# Fitting a nanobody to a helical site on an ArsR family regulator

How can a binder cover a surface where oily side chains lie beside polar and charged ones? Burying hydrocarbon is generally favorable, but a polar group stripped of water needs a new partner. A largely helical site on an ArsR family transcriptional regulator from the Terrabacteria group poses this problem for a nanobody.

Target sequence: MKKDTLSLIFTALADPTRRKILTRLAQSEATVKEVSEPFEISAPAISQHIKVLERAGLVERTSKGQWRTLTIRTEPLNEASAWVEKHRSEWNQRFDTLEEHLNTMTKKEEQ

Starting nanobody: QLQLVESGGGLVQPGGSLRLSCAASGFTSNFVGMAWVRQPHGKGLEYIATINLDSGNTWYSDSVKGRFTISRDNAKNTLYLQMNSLKPEDTAMYYCAKTLLPFIPDFVEAYKGQGTQVTVSS

Predicted structure:
Amino acid sequence: MKKDTLSLIFTALADPTRRKILTRLAQSEATVKEVSEPFEISAPAISQHIKVLERAGLVERTSKGQWRTLTIRTEPLNEASAWVEKHRSEWNQRFDTLEEHLNTMTKKEEQ
Amino acid sequence: QLQLVESGGGLVQPGGSLRLSCAASGFTSNFVGMAWVRQPHGKGLEYIATINLDSGNTWYSDSVKGRFTISRDNAKNTLYLQMNSLKPEDTAMYYCAKTLLPFIPDFVEAYKGQGTQVTVSS
């Protein structure tokens, strides 16, 4: 069974090196060499991180004859944010309901 | 180059109010959100409020919920934090941040400003 898009996004974000790559690309597009320079890991390891980011839709290449120019795409980040916000809101709603019930019991007990 | 400048901090008595401002410049639209974080002296960062730039949805930590309000002015590219009913435990350096994703600390810390001090004391 194929992994869903959300799973690809969160898998890509789980690695600290990939998060640093995204942070660099959020400032401006960059070549693979420019992205790689701050890291003390192998060129194959950096290339693999970029492939994971591309598969998640978080990074794409610029096709203007500058091979290996990388651009961040934020659409998957909005999808991930919306998912977190939805579940956070549902959890808060259930907590608020419990709090209201407990407050009712407290008023009864004080009488 | 991304630049974030916080202002509006100061010394205030318990129960008082302050409004913090954060002027942002030199950045692209690659960020999903903005945040306020604070750091009490000698302690770690606490994420206190976020806003999603697309949806406008907000989140508040339990420590400030109901007392603080995050807002923004897109025309001025400015983020605000209205702080009411201030307590001594709110004493901290306050930072604004742009973030790729508000719930991931790495993204928030990478783009925070220099901060503005808030001191709540009698």

All structures here are computed, and the effects on binding are predicted from them rather than measured. Numbering runs sequentially along each chain, without an antibody scheme. Every mutation is in the binder, and each mutant is built on and compared with the working design, the best so far.

## Mutant 1

Q: What follows from V to H at position 32 and A to N at position 110?

A: The pair is predicted to diminish binding greatly. Binder V32 rests against target L77 and N78, while binder A110 only grazes target T23. A larger, more polar histidine may suit the leucine poorly, but the mutant cannot be placed reliably. The starting nanobody remains the working design.

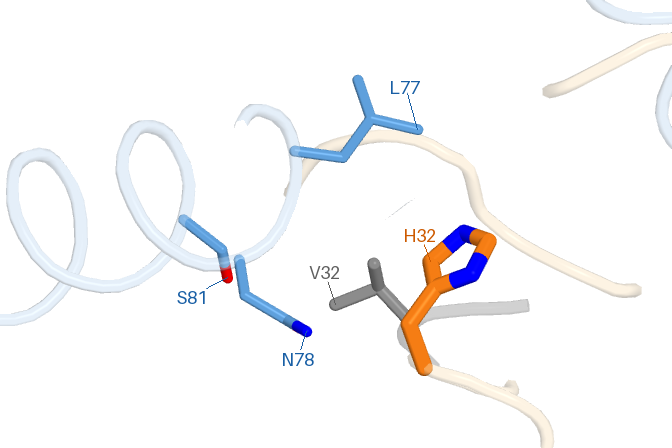
V to H at position 32, overlaid on the earlier pose, with the old side chain gray, the new one orange and target L77, N78 and S81 blue. Only one of the repeated predictions is pictured each time, with dashes for its possible hydrogen bonds; some don't hold up in repeat predictions, and the text doesn't count them.

## Mutant 2

Q: How does N to Q at position 30 fare with L to Y at position 100?

A: Predicted binding diminishes sharply. Binder N30 hydrogen-bonds to the backbone of target A26, and binder L100 nestles among target L22, A26, I72 and L77. No dependable pose emerges. Glutamine may overreach the backbone partner, or tyrosine may crowd the nonpolar cluster.

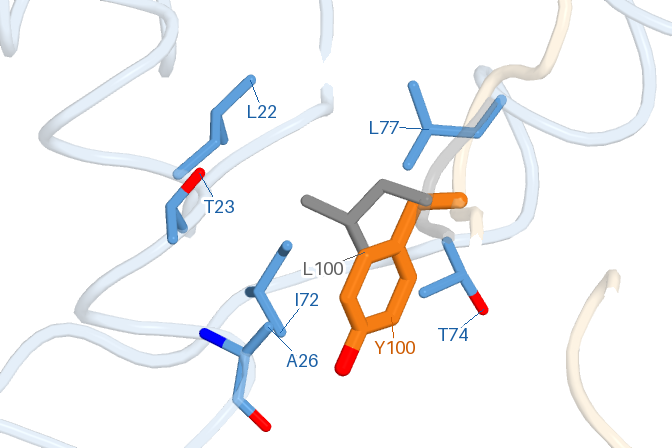
L to Y at position 100, overlaid on the earlier pose near target L22, A26, I72 and L77.

## Mutant 3

Q: What about N to I at position 30 and Y to N at position 111?

A: This is predicted to diminish binding. Binder N30 and Y111 hydrogen-bond to the target backbone at A26 and T23, respectively. Isoleucine's side chain cannot form such a bond, and asparagine lacks tyrosine's reach. Both bonds may be lost, though the new arrangement is uncertain.

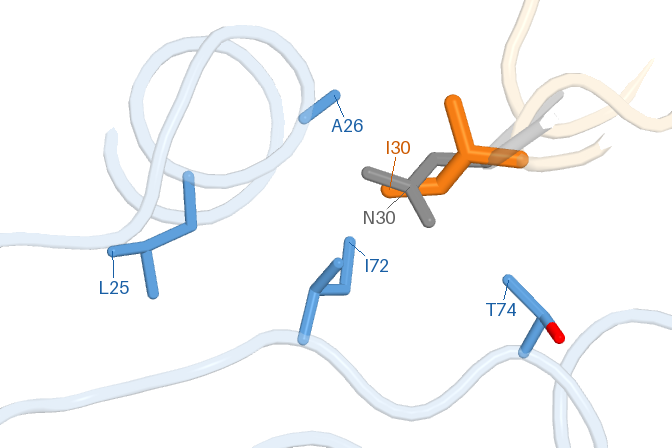
N to I at position 30, with target L25, A26, I72 and T74.

## Mutant 4

Q: What is the effect of L to Y at position 100 with F to G at position 103?

A: Binding is expected to diminish greatly. Tyrosine again replaces the leucine in the nonpolar cluster, while glycine removes the ring that lies against target V84. Crowding in one place and a gap in the other are plausible, but there is no trustworthy pose to confirm either.

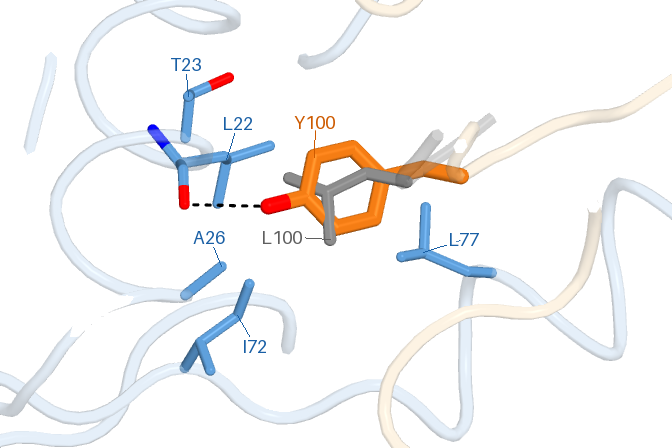
L to Y at position 100, among target L22, T23, A26, I72 and L77.

## Mutant 5

Q: What follows from N to S at position 57 and L to F at position 101?

A: The pair is predicted to boost binding, and this becomes the working design. Binder L101 touches target S81, whereas F101 also reaches target F10, L13, A80 and V84. Binder I104 gains contact with target R19. At position 57, a hydrogen bond to target E85 gives way to a faint touch. The ring's wider nonpolar coverage may outweigh that loss, although neither mutation is tested alone.

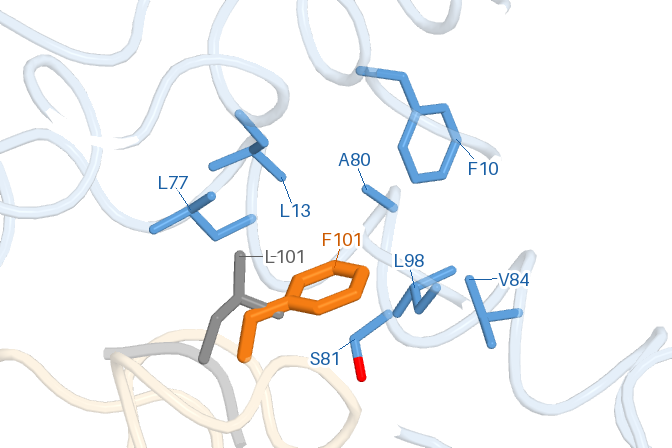
L to F at position 101, with target F10, L13, A80, S81 and V84.

## Mutant 6

Q: How does S to K at position 57 fare with P to L at position 102?

A: Modelled binding diminishes steeply. Binder S57 and P102 merely brush target E85 and S81, respectively, and the mutant has no reliable placement, so contacts do not explain the result. Proline restricts the backbone and may help shape the loop carrying binder F101 and F103.

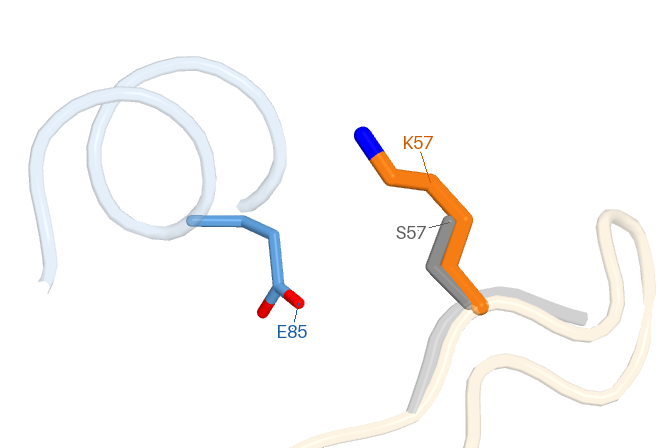
S to K at position 57, overlaid on the earlier pose beside target E85.

## Mutant 7

Q: What do N to W at position 30 and Y to L at position 111 do?

A: They are predicted to diminish binding greatly. Both hydrogen bonds to the target backbone disappear. Binder W30 finds no lasting contact, and binder L111 touches target T23 but no longer Q27. Elsewhere, nonpolar contacts with target L13, L77 and V84 are lost, and binder D62 approaches the like-charged target D96. Hydrophobic bulk seems a poor substitute for these hydrogen bonds.

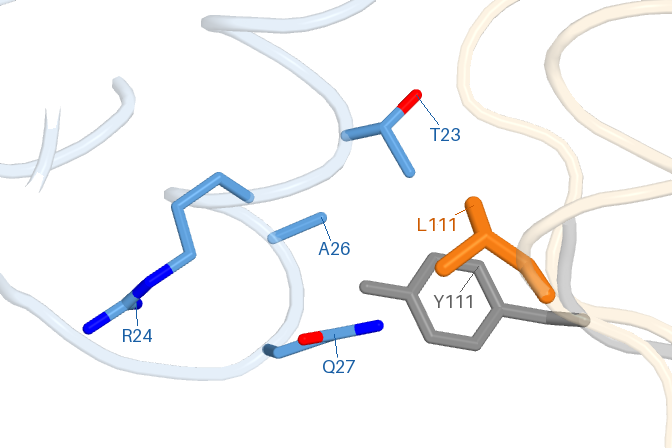
Y to L at position 111, with target T23, R24, A26 and Q27.

## Mutant 8

Q: What about F to L at position 31 and F to Y at position 103?

A: Computed binding diminishes sharply. Binder Y103 gains a hydrogen bond to target E85, but binder L31 loses the old ring's contact with target A26. The nanobody shifts, and its N30 lets go of target A26 and I72. The new bond apparently cannot repay the losses around target A26.

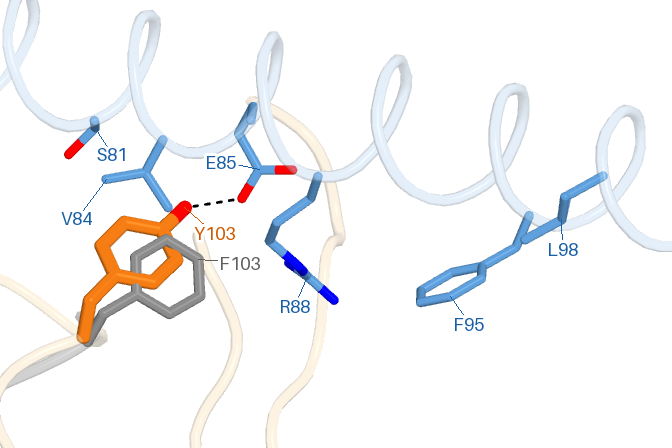
F to Y at position 103, with target S81, V84, E85 and R88.

## Mutant 9

Q: What is the effect of L to P at position 53 with S to N at position 57?

A: It is predicted to diminish binding. Position 53 has no stable target contact before or after, and the restored binder N57 does not recover its bond to target E85. The contacts explain little, though proline might distort the loop holding both positions.

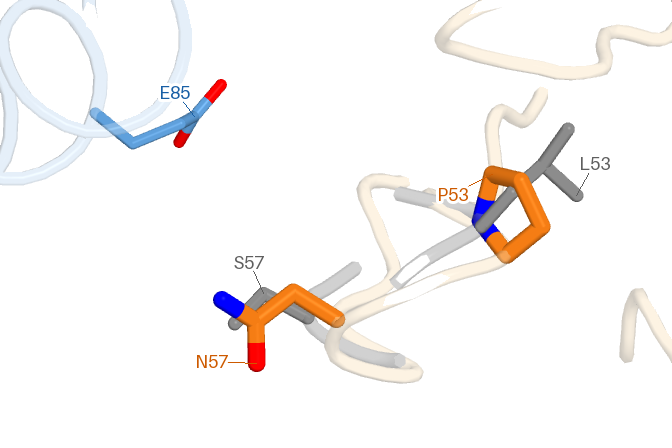
S to N at position 57 and L to P at position 53, with target E85.

## Mutant 10

Q: How does L to H at position 100 fare with Y to R at position 111?

A: Binding is expected to diminish greatly, and the pose is unresolved. Histidine would bring polar nitrogens among target L22, I72 and L77, while arginine may not reproduce tyrosine's fit against target T23 and Q27. Like the tyrosine mutants at position 100, this suggests a preference for leucine there without isolating it.

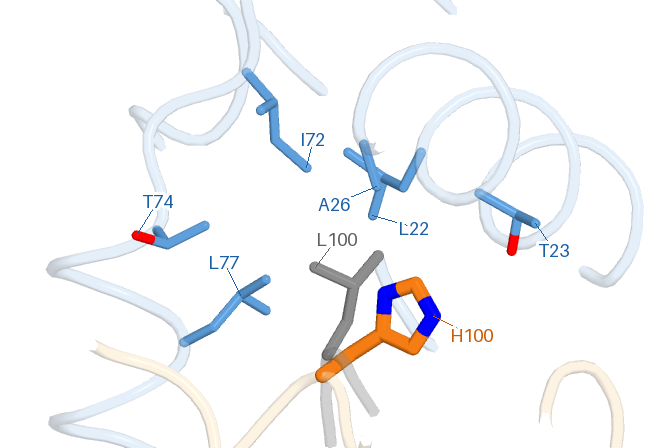
L to H at position 100, overlaid on the earlier pose near target L22, A26, I72 and L77.

## Mutant 11

Q: What follows from F to D at position 27 and D to I at position 106?

A: Predicted binding diminishes steeply. Binder F27 lies against target Q27, and binder D106 forms a salt bridge with target R19 while sitting near the like-charged target E99. Isoleucine would remove the attraction along with the repulsion, and aspartate offers little packing surface. Without a reliable pose, either loss could be responsible.

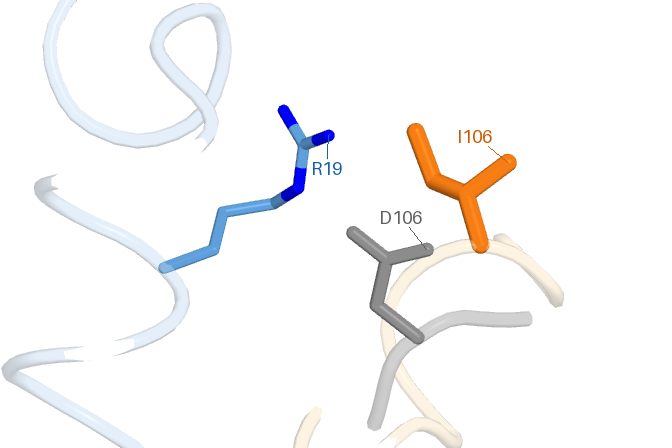
D to I at position 106, beside target R19.

## Mutant 12

Q: What do F to T at position 27 and F to D at position 31 do?

A: Together they are predicted to diminish binding greatly. Binder F27 and F31 cover target Q27 and A26, respectively, and neither replacement holds a contact. The smaller, polar side chains probably cannot reach and shield this stretch of helix as the rings do.

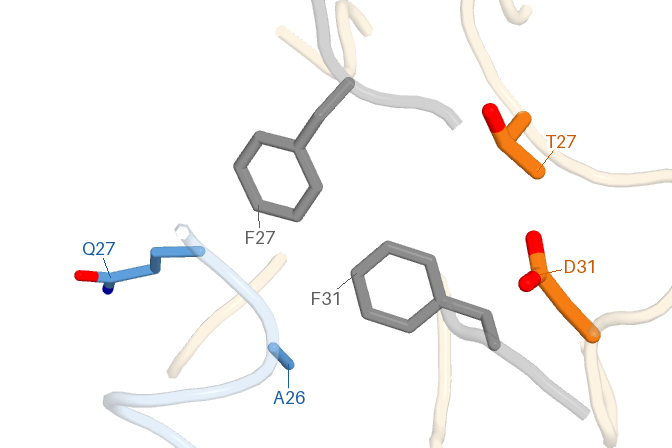
F to D at position 31 and F to T at position 27, with target A26 and Q27.

## Mutant 13

Q: What about M to E at position 34 and N to Y at position 52?

A: This is predicted to boost binding greatly, and both mutations enter the working design. Just before the change, binder N52 hydrogen-bonds to target N78. Y52 instead lies against target S81 and E85 and hydrogen-bonds to the latter. Tyrosine may suit this polar patch by supplying both a broad face and a hydroxyl. Position 34 makes no consistent target contact in either form, but an indirect contribution cannot be excluded.

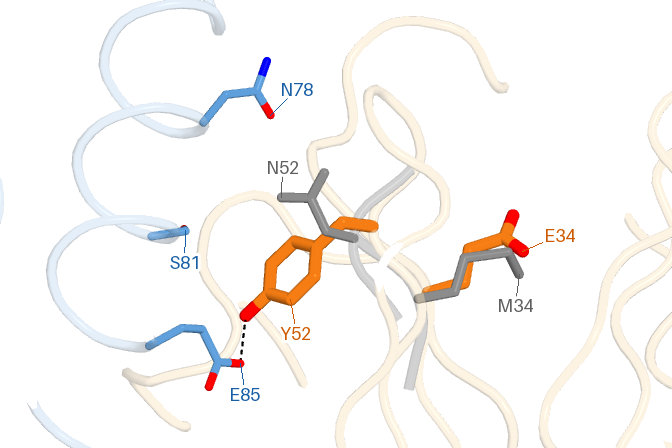
N to Y at position 52 and M to E at position 34, with target N78, S81 and E85.

## Mutant 14

Q: What is the effect of Y to K at position 52 with W to K at position 59?

A: Modelled binding diminishes. Binder K52 forms a salt bridge with target E85, but binder K59 puts a positive charge near target R88, where tryptophan provides packing in the working design. The pose moves, gaining contacts around target T23 to Q27 and losing others at target F10, L77 and N78. Repulsion and lost aromatic surface probably outweigh the new ion pair.

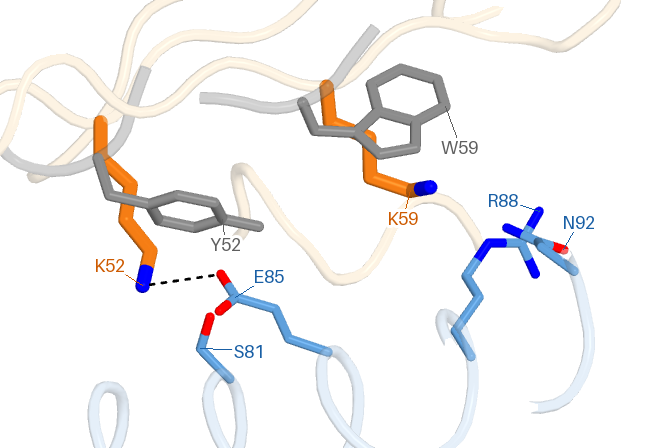
Y to K at position 52 and W to K at position 59, with target S81, E85 and R88.

## Mutant 15

Q: How does F to Y at position 101 fare with F to I at position 103?

A: The pair is predicted to diminish binding sharply, leaving no convincing pose. Binder F101 sits against target F10, L13 and A80, where an added hydroxyl might be buried without a partner. Binder F103 spans target S81, V84, E85 and R88, a surface that isoleucine may cover less well.

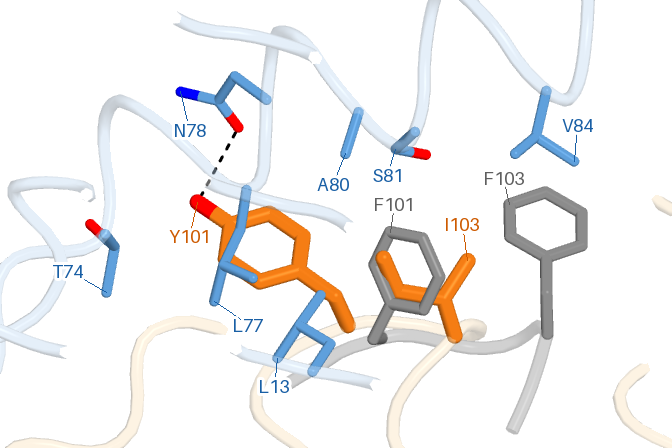
F to Y at position 101 and F to I at position 103, with target L13, A80, S81 and V84.

## Mutant 16

Q: What follows from F to N at position 103 and I to L at position 104?

A: Computed binding diminishes greatly. Binder N103 hydrogen-bonds to target S81 and E85 and still touches V84, but no longer reaches R88. Binder L104 only skims target L13 and R19, where isoleucine fits closely, and binder F101 loses target F10. Added hydrogen bonds again seem unable to replace lost packing.

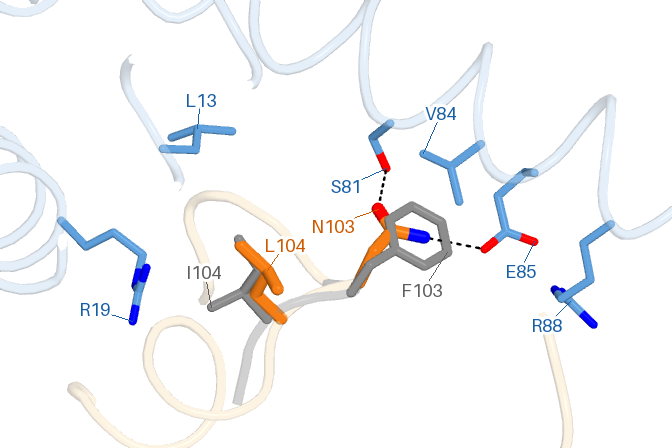
F to N at position 103 and I to L at position 104, with target L13, R19, S81, V84 and E85.

## Mutant 17

Q: What do D to S at position 54 and D to Y at position 106 do?

A: They are predicted to diminish binding. Binder D54 touches target N78, binder D106 pairs with target R19, and neither replacement stays engaged. The nanobody shifts, gaining contacts through its F31 but breaking the bond from its Y52 to target E85. The missing salt bridge is a plausible cause, though not an isolated one.

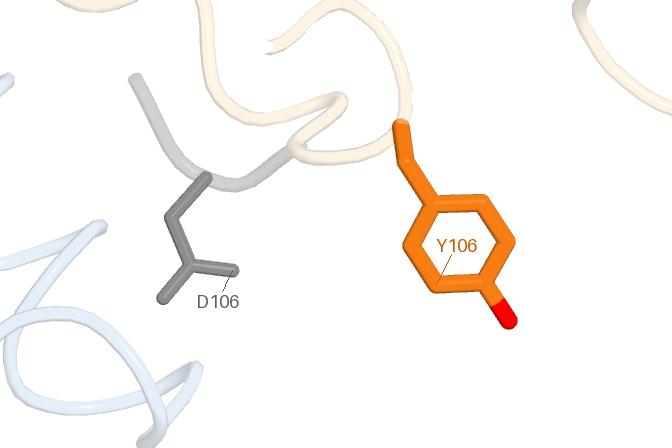
D to Y at position 106, with the old binder overlaid on the new pose and no target residue near enough to draw.

## Mutant 18

Q: What about V to H at position 32 and F to Q at position 107?

A: Binding is expected to diminish steeply. Binder H32 hydrogen-bonds to target N78 but gives up valine's contact with target L77. Binder F107 covers target L13, R19 and L22, whereas glutamine scarcely reaches R19. In the altered pose, binder F101 meets target R19, L22 and L77, apparently without making up for the lost nonpolar surface.

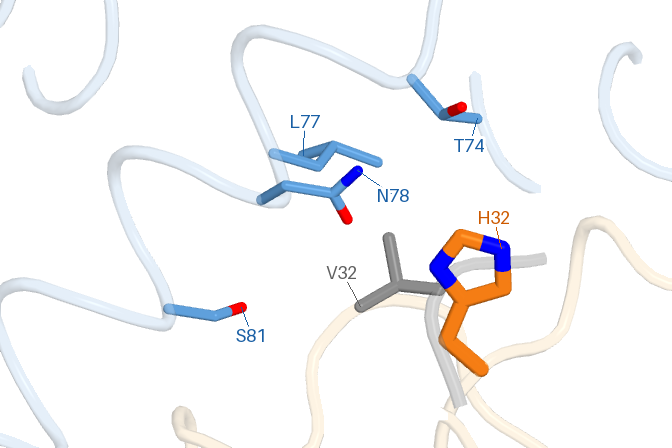
V to H at position 32, with target T74, L77, N78 and S81.

## Mutant 19

Q: What is the effect of V to P at position 32 with F to I at position 103?

A: It is predicted to diminish binding greatly. Binder P32 keeps target N78 but trades target L77 for T74, and binder I103 misses target E85. Binder N30 also loses its packing against target A26 and I72. Both replacements are nonpolar, which suggests that shape matters as well as hydrophobicity.

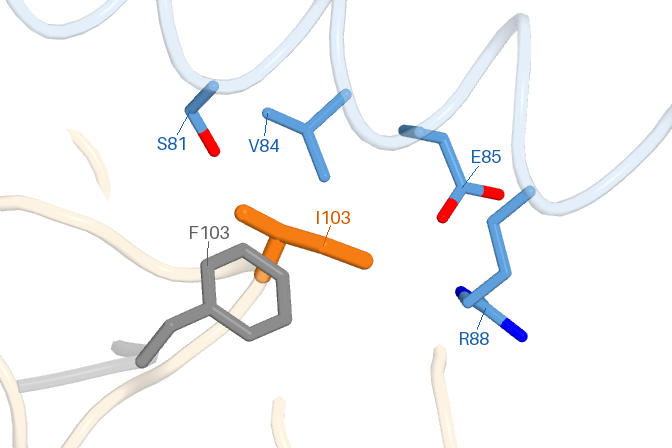
F to I at position 103, with the old binder overlaid on the new pose near target S81, V84, E85 and R88.

## What this target wants from a binder

The best design is mutant 13, predicted to bind far better than the start. It carries M to E at position 34, N to Y at position 52, N to S at position 57 and L to F at position 101.

Final sequence: QLQLVESGGGLVQPGGSLRLSCAASGFTSNFVGEAWVRQPHGKGLEYIATIYLDSGSTWYSDSVKGRFTISRDNAKNTLYLQMNSLKPEDTAMYYCAKTLFPFIPDFVEAYKGQGTQVTVSS

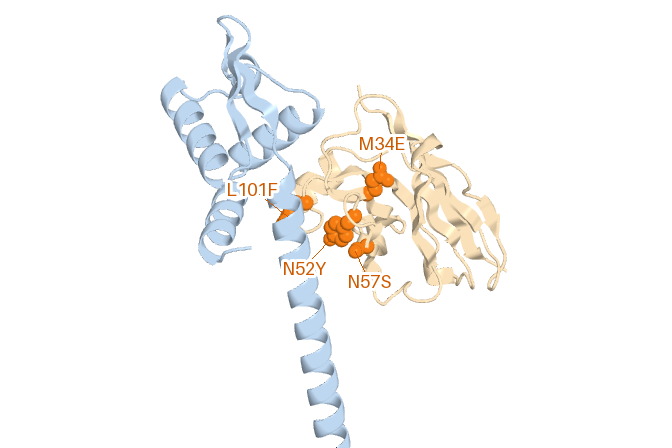
The final complex, with the target pale blue, the binder pale orange and side chains that differ from the start as orange spheres.

Because the mutations come in pairs, preferences at single positions are inferences. The predictions favor a closely fitted nonpolar center: binder L100 among target L22, A26, I72 and L77, binder V32 against target L77, and binder F101, I104 and F107 around target L13. Along the target helix from S81 to R88, they favor aromatic side chains, namely binder Y52, W59 and F103, with the tyrosine bonding to target E85.

Around that center, they favor binder N30 and Y111 for hydrogen bonds to the target backbone, binder F27 and F31 to cover target Q27 and A26, and an acidic binder D106 opposite target R19. They disfavor polar groups in the nonpolar center, smaller replacements for the contacting rings, positive charge beside target R88 and, more tentatively, adding or removing loop prolines. In these models, a new hydrogen bond or salt bridge does not pay when it comes at the cost of established packing.